# Side-chain chemistry of a minibinder against a methyl-accepting chemotaxis protein

A helical surface rich in alanine, valine and leucine poses a particular chemical problem: it offers few polar groups to hold a partner in register, and its small side chains leave shallow hollows to fill. Here the surface belongs to a methyl-accepting chemotaxis protein from Gammaproteobacteria, and the partner is a 65-residue minibinder with two helices. All structures and outcomes below are model predictions rather than experimental results.

Target sequence: MGKTGQPIFLSANYFPVKNPHGKVIKIIKIACDVTKTQVELNNKNAVLFALDKSLAVAATSEQTSQITSNAVTVLNEAIETSHHIADEVKEASRIGAQLNIQSKNINDIVTTIRSIADQTNLLALNAAIEAARAGDSGRGFSVVADQVRKLAADTAKATAEISKVVQNNTNLINNIDSKLNQITGIALHGEESISEVASGLAQVRNGVDDFVRMVETMRP

Starting binder: MSEEEEEELEEFLKKARELKRLIERFVNRYKDSGNPVVRAIVKPLEDVAVELAKLIKELVKFLNR

Predicted complex (target, then binder):
């Protein structure tokens, strides 16, 4: 070890110094500084070490790049599914519009039946009045007139109940349309979110590819 | 080490750091994603970032020696 804490590499040869009687009295040590040669080998080892570790990272990165590519494919299929959902929502909305038209038609029919029931009630009232004016001679007609009036009242009541059912159906259809609009919003948000992830993944993939290319051009 | 070789290793180290940062940004943004496809990508990418961190650490040691 040198004075600065950096390793110093030495090659040493030992030369015995002998007195006239052949006895070794000291040893001369000649050391050669081979630090420059060893530093050059260490630098080549650093590049080889960096290459070896970089190949391991590149192999992991290539495996991850395949997973990323598969994920992009699945994400693109999810976008297509979102478009299909939007198309299904459009069709469901069309059906809802048709149901609203049918509900309006039913309500018009029910209004006409109510008008007929009201006219029938008035006709029966007039018949009952004339039967009463006829005294005993109109007694059978009075009973029939009263029964027709009751039937007209029952008819009017039934039409009121039908109108309520039709109105409830219209409200349900409108609630369904509101839910379809929500689904469209969810699909559009989902598509936007997926597109953002795909963009981020494309950036990562490009960075990985650039790194792998750099590793492939690296030479000791 | 030649000046050209040192510049190449420094540029490589810079690119490795840039990639690690890019991956970490993606991982941090999406690690809690509700999308299972996105969550499945996060772990492999995090593993690459870990390997890049190890590579960067070893290269810094060699460049300082």
């Amino acid at each position: 070890m040198g004075k600065t804490g950096q390793p110093i590499f030495l090659s040493a040869n030992y030369f015995p110094v002998k007195n006239p009687h052949g006895k070794v009295i000291k040893i001369i040590k000649i050391a050669c500084d081979v630090t420059k040669t060893q530093v050059e080998l260490n630098n080549k080892n650093a590049v080889l070490f960096a290459l070896d570790k970089s190949l391991a990272v590149a192999a992991t990165s290539e495996q991850t790049s395949q997973i990323t590519s598969n994920a992009v494919t699945v994400l693109n299929e999810a976008i297509e599914t979102s478009h299909h959902i939007a198309d299904e929502v459009k069709e469901a909305s069309r059906i809802g519009a048709q149901l609203n038209i049918q509900s309006k038609n039913i309500n018009d029919i029910v209004t006409t039946i109510r008008s007929i029931a009201d006219q029938t009630n008035l006709l029966a009232l007039n018949a009952a009045i004339e039967a009463a004016r006829a005294g005993d001679s109109g007694r059978g007609f009075s009973v029939v007139a009263d029964q027709v009036r009751k039937l007209a009242a029952d008819t009017a009541k039934a039409t009121a109940e039908i109108s309520k059912v039709v109105q409830n159906n219209t409200n349900l259809i409108n609630n369904i349309d509101s839910k379809l609009n929500q689904i469209t919003g969810i699909a559009l948000h989902g598509e936007e979110s997926i597109s953002e992830v795909a963009s981020g993944l494309a950036q990562v993939r490009n960075g990985v590819d650039d790194f792998v290319r750099m590793v492939e051009t690296m030479r000791p | 080490m030649s000046e050209e070789e040192e510049e190449e290793l420094e540029e490589f180290l810079k690119k490795a750091r840039e990639l690690k940062r890019l991956i970490e940004r993606f991982v941090n943004r999406y690690k809690d994603s509700g999308n299972p496809v996105v969550r499945a990508i996060v772990k492999p990418l995090e593993d690459v970032a870990v390997e890049l961190a190890k590579l960067i650490k070893e290269l810094v040691k060699f460049l300082n020696r």

Every substitution is made in the binder. Each design is built on, and compared with, the running best, initially the starting binder.

## 1. F26Y and L52M

In the prediction, the F26Y and L52M changes seem to hurt. On helix 1, F26 lies across target V197, G200, L201 and V204, whereas tyrosine retains only V197 and L201. On helix 2, M52 keeps the leucine's partners, target V57 and F211, but binder L45 loses target V204. Either a hydroxyl on a nonpolar patch or a more flexible chain could be responsible. Neither substitution is kept.

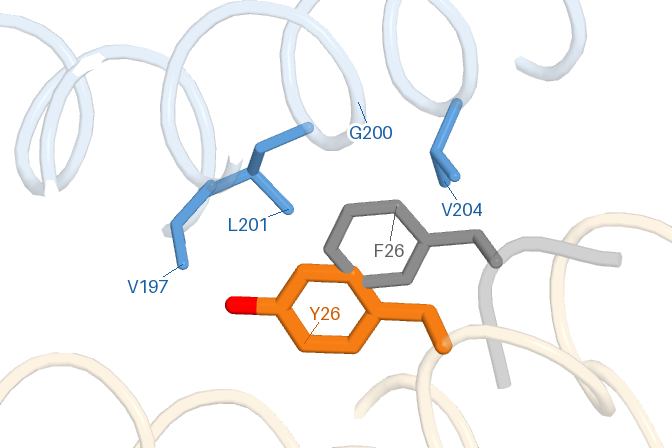
F26Y beside target V197, G200, L201 and V204, with the old side chain gray, the new one orange and target residues blue. In every panel, a dashed line is a polar contact in that particular model; the text counts only contacts that most of the models share.

## 2. E11M and L22A

If we introduce E11M and L22A, we see much looser predicted binding, with no reliable placement of the binder. E11 has no steady partner, while L22 covers target Q203 and V204. Alanine is probably too short to supply that cover, although its effect is not isolated. The pair is discarded.

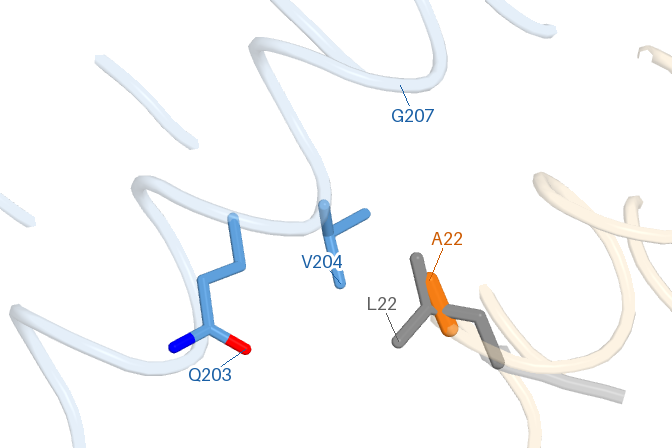
L22A with target Q203, V204 and G207.

## 3. L19R, P44A and L52Q

The modelled interaction of the L19R, P44A and L52Q variant loses much strength against the running best, and its position becomes uncertain. L19 rests on target G207, V208 and F211, L52 on target V57 and F211, and P44 on target T64 and I67. Placing a charge and an amide around F211 plausibly buries groups that prefer water. The starting binder stands.

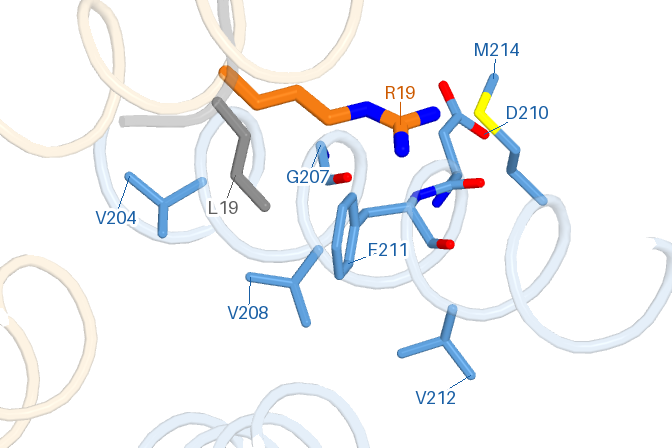
L19R, laid onto the earlier pose, with target V204, G207, V208, D210, F211, V212 and M214.

## 4. L22Y, R29N and V38F

Together, L22Y, R29N and V38F are predicted to strongly disfavor binding, leaving no dependable pose. Asparagine cannot reproduce the salt bridge from R29 to target E196. The new rings may also crowd the places where L22 meets target Q203 and V204 and where V38 meets target V197. All three are dropped.

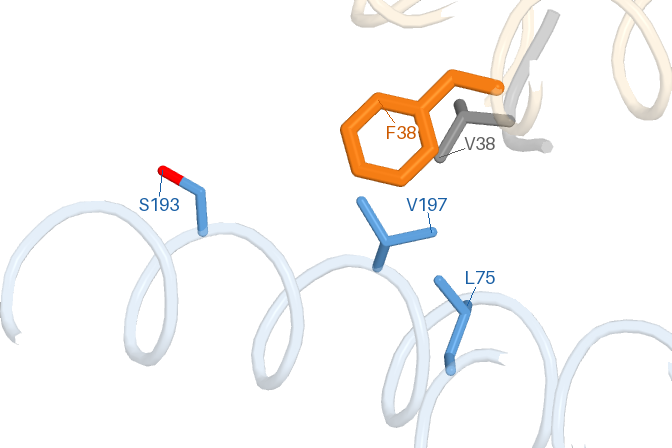
V38F with target L75, S193 and V197.

## 5. L59V and F62L

Computed for L59V and F62L: essentially unaltered binding. Near the end of helix 2, the shorter V59 only grazes target A50, and L62 keeps target A46 while giving up F49. Binder E58 also loses target F49. This end of the interface appears to tolerate smaller nonpolar groups, but the running best is unchanged.

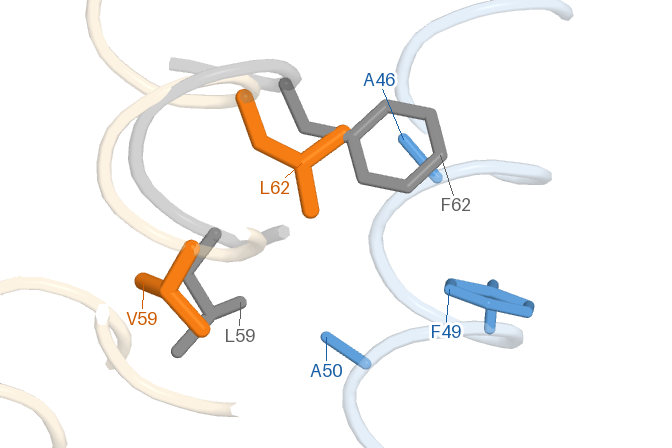
F62L and L59V with target A46, F49 and A50.

## 6. M1I and E58M

The M1I and E58M changes seem to hurt computed binding. In the N-terminal loop, isoleucine exchanges methionine's contact with target N43 for a glancing one with V47. M58 extends the glutamate's reach from target F49 to A50 and K53. However, binder L22 and L45 both lose target V204, which may outweigh that local gain. The pair is set aside.

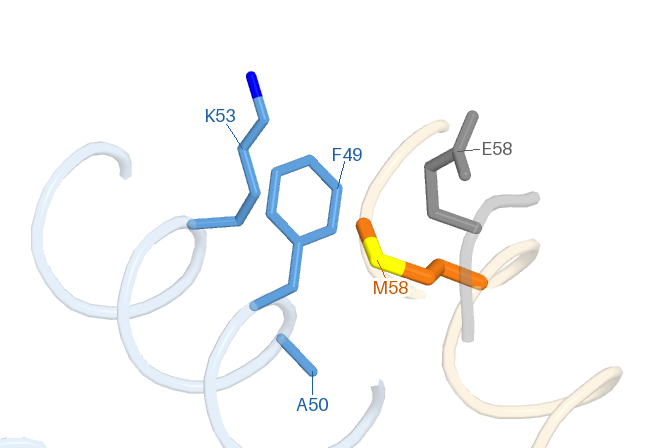
E58M with target F49, A50 and K53.

## 7. L45E and L59Y

If we introduce L45E and L59Y, we see much tighter predicted binding. L45, in the middle of helix 2, touches target T64 and V204. Glutamate keeps V204, adds L201 and forms a salt bridge with target R205, so its methylenes serve the nonpolar surface while its carboxylate finds a partner. Y59 spans target F49 and A50, where leucine reaches only A50.

Helix 1 also engages more fully: binder F12 gains target A50, A16 gains target F211, and I23 gains target V204. The substitutions may seat the whole binder better, though their shares cannot be separated. This design becomes the running best.

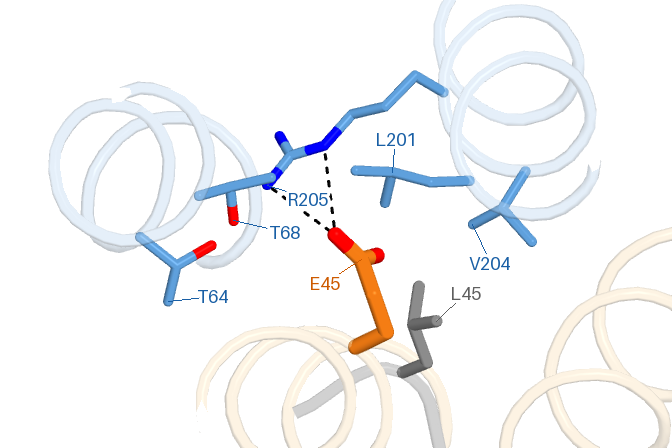
L45E with target T64, T68, L201, V204 and R205.

## 8. V37I and V48I

The modelled interaction of the V37I and V48I variant keeps roughly the strength of the running best. I37 retains target V74 but loses A71 and L75, while I48 adds target V208 to T60 and S61. Binder E45 gains a hydrogen bond to target T68. Gains and losses along helix 2 may cancel, and both valines stay.

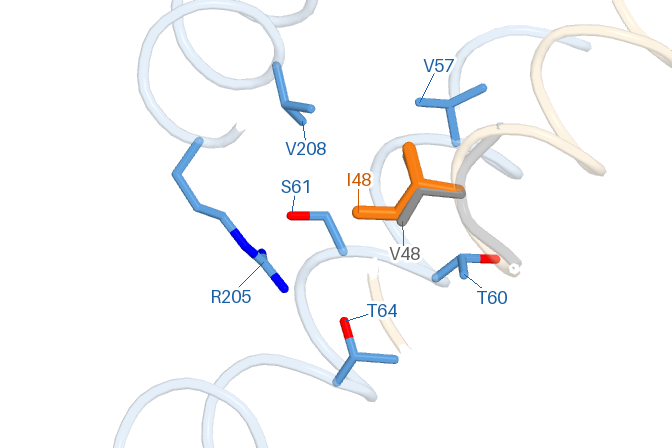
V48I with target V57, T60, S61, T64, R205 and V208.

## 9. L22R, R29P and Y59R

The combination of L22R, R29P and Y59R strongly disfavors binding in the model. R22 trades nonpolar contact with target V204 for a hydrogen bond to the backbone of target Q203. P29 forfeits the salt bridge to target E196 and may distort helix 1. R59 merely brushes target A46 and A50, where tyrosine covers F49 and A50. The new hydrogen bond seems poor compensation, and none of these is retained.

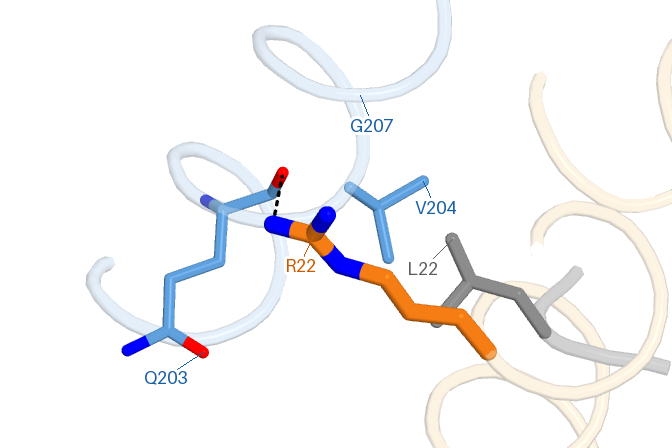
L22R with target Q203, V204 and G207.

## 10. L22W, P44I and D47N

Computed for L22W, P44I and D47N: far weaker binding, without a trustworthy pose. L22 contacts target V204, P44 contacts target T64, and D47 only skims target T60. Tryptophan may be too large here, as alanine may be too small, suggesting that position 22 needs a closely fitted side chain. The accompanying substitutions leave this unproven, and the design is abandoned.

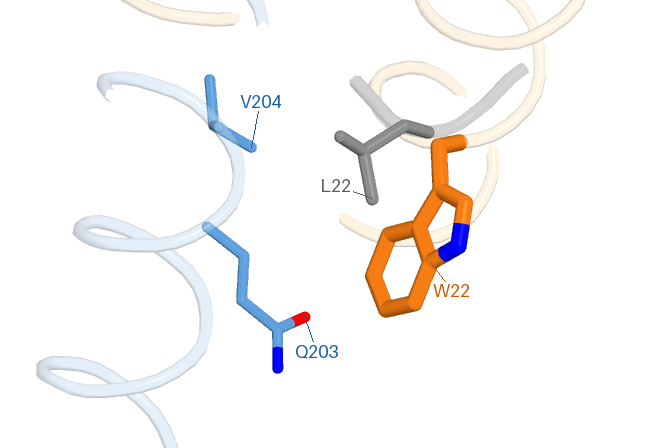
L22W, laid onto the earlier pose, with target Q203 and V204.

## 11. L19P and L55V

The L19P and L55V changes seem to hurt predicted binding greatly, and the binder finds no convincing placement. Proline withdraws leucine's cover of target G207, V208 and F211 and removes a backbone hydrogen-bond donor within helix 1. Valine probably falls short of L55's reach across target K53, S54, V57 and F211. Both leucines remain.

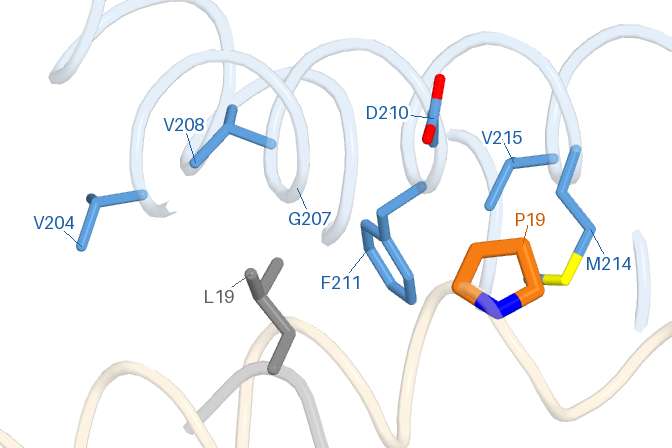
L19P, laid onto the earlier pose, with target V204, G207, V208, D210, F211, M214 and V215.

## 12. F26P, I41L and F62I

If we introduce F26P, I41L and F62I, we see roughly steady predicted binding. P26 keeps target G200 but loses L201 and V204. L41 retains target L75 and exchanges A71 and L201 for V197, while I62 retains target A46 and exchanges N45 and F49 for V47.

New hydrogen bonds, from binder R25 to target Q203 and binder Y30 to target E196, may compensate. The ring at position 26 thus appears dispensable in this setting, although the contacts do not explain why a helical proline is tolerated. The running best stands.

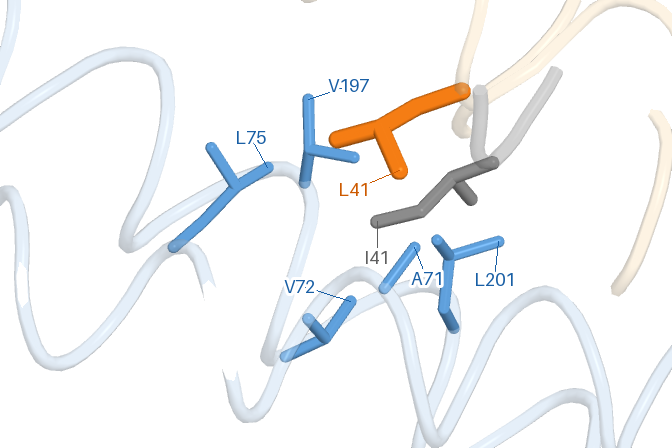
I41L with target A71, V72, L75, V197 and L201.

## 13. V38I and F62Y

The modelled interaction of the V38I and F62Y variant holds about level with the running best. I38 adds target L75 to V197, and Y62 meets the same target residues as phenylalanine: N45, A46 and F49. Both positions seem to have room for a small addition without profiting from it, and neither substitution is adopted.

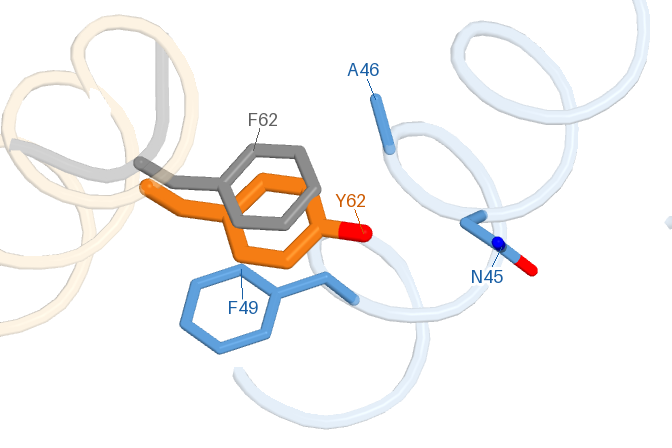
F62Y with target N45, A46 and F49.

## 14. K15Y and L55Y

K15Y and L55Y are predicted to disfavor binding. Y15 adds target F211 to the lysine's contact with M214. Y55, however, leaves target K53, S54, V57 and F211 for A56. The binder shifts, and its L9 loses target A46 and V47. The ring at position 55 may not fit the leucine's space, though either tyrosine could drive the movement. Both are dropped.

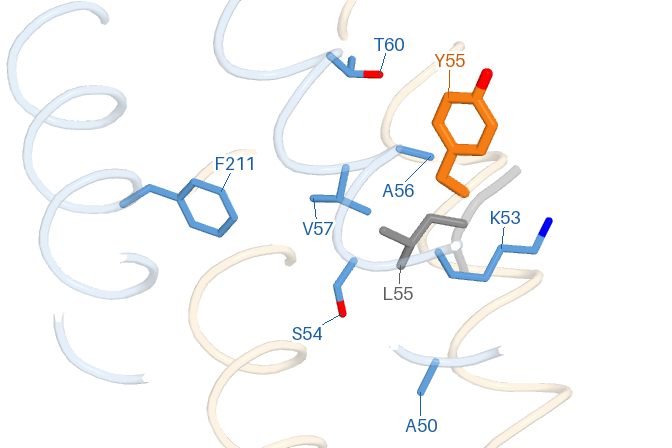
L55Y with target A50, K53, S54, A56, V57, T60 and F211.

## 15. F12Y, I41F and L52D

Computed for F12Y, I41F and L52D: much weaker binding, with the pose unresolved. F12 occupies a nonpolar patch of target A50, F211, M214, V215 and M218, where a hydroxyl may lack a partner. Aspartate puts a charge where L52 meets target V57 and F211, and F41 may crowd target A71, L75 and L201. Any of these could be costly, and none is carried forward.

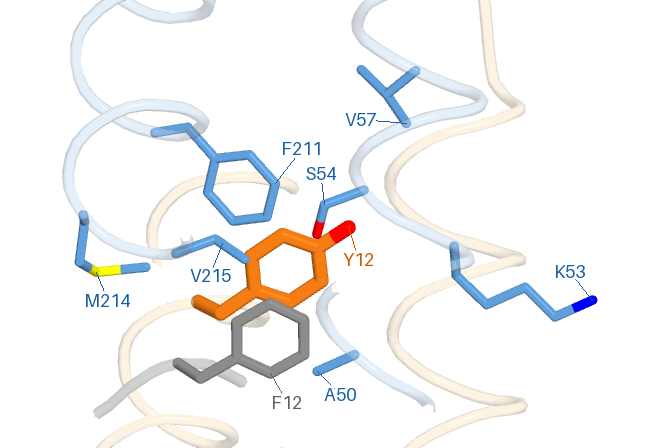
F12Y, laid onto the earlier pose, with target A50, K53, S54, V57, F211, M214 and V215.

## 16. S2A and K15R

In the prediction, the S2A and K15R changes seem to do little. Loop residue 2 stays in marginal contact with target N43. Arginine lies against target M214 as lysine does, presumably because both offer an aliphatic stem ending in an exposed charge. The running best is retained.

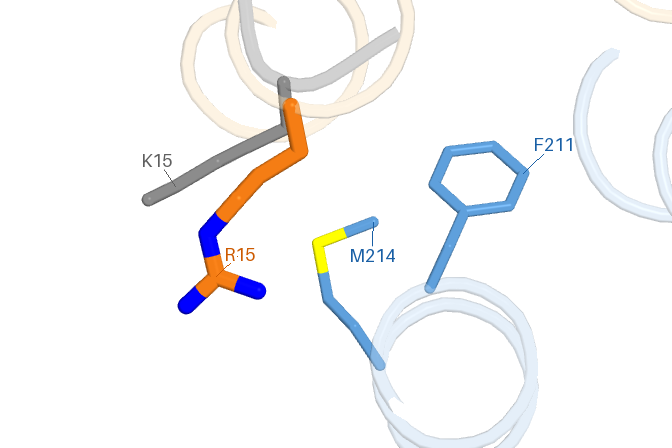
K15R with target F211 and M214.

## 17. L9F, L19I and R29I

If we introduce L9F, L19I and R29I, we see far looser predicted binding and no credible pose. F9 adds bulk where leucine meets target A46 and V47, and I29 cannot pair with target E196. I19 stays nonpolar but branches nearer the backbone, which may fit poorly over target G207, V208 and F211. The cause cannot be singled out, and all three are discarded.

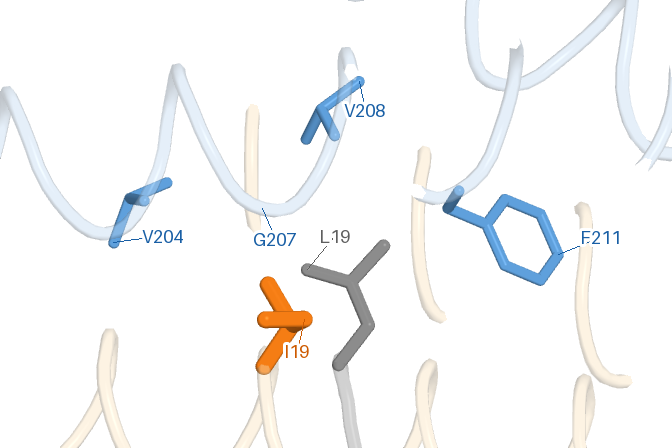
L19I, laid onto the earlier pose, with target V204, G207, V208 and F211.

## 18. E8M, Y30H and E58L

The modelled interaction of the E8M, Y30H and E58L variant gains strength over the running best. M8 settles against target M218, which glutamate scarcely reaches. H30 keeps target V197 and adds E196, and L58 covers target A50 as well as F49. Binder F12 moves from target A50 to S54, while binder L9 loses target A46 and V47.

Replacing glutamates beside nonpolar surface plausibly helps. Yet E58M also widens its contacts in design 6, which fares worse, so position 58 cannot be credited alone. All three substitutions are carried forward.

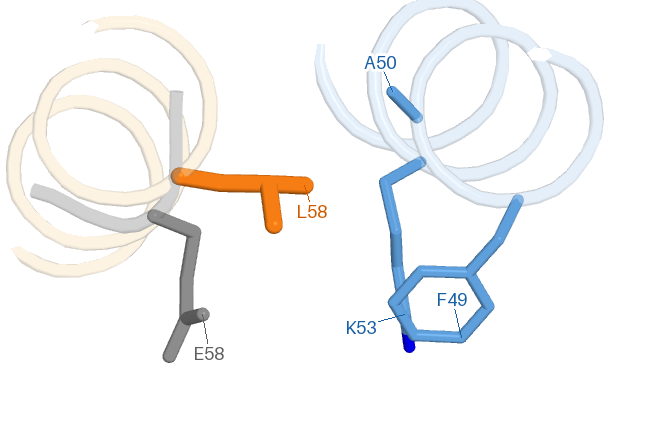
E58L with target F49, A50 and K53, the old binder laid onto the new pose.

## What the target asks of a binder

Design 18 is the best overall. It carries E8M, Y30H, L45E, E58L and L59Y, and is predicted to bind far better than the start, through a confidently modelled interface.

Final binder: MSEEEEEMLEEFLKKARELKRLIERFVNRHKDSGNPVVRAIVKPEEDVAVELAKLIKLYVKFLNR

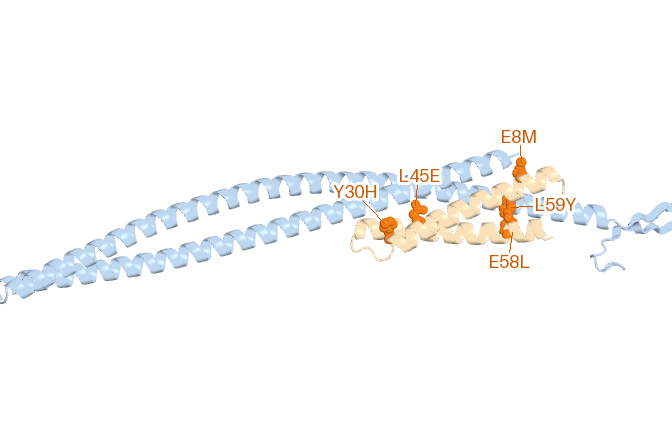
The final complex, with the target pale blue, the binder pale orange and side chains that differ from the start as orange spheres.

The predictions favor a nonpolar core around target F211, supplied by binder F12, L19, L52 and L55, with L22 covering target Q203 and V204. Every design that alters one of these five positions fares worse, although always alongside other substitutions.

Beside that core, the predictions favor polar groups with partners. Binder R29 pairs with target E196. Binder E45, whose salt bridge to target R205 appears in design 7, hydrogen-bonds to target T68 in the final model. Binder Y59 hydrogen-bonds to target S54 and the backbone of A50 while touching M218. Nonpolar M8 and L58 extend the cover over target M218, F49 and A50, and H30 lies against target E196 and V197.

Binder positions 37, 38, 48 and 62 appear to accept modest, largely nonpolar exchanges. The changes to avoid, on these predictions, are charged or polar groups in the core, proline at position 19, larger rings or shorter chains at positions 22 and 55, and loss of the arginine at position 29.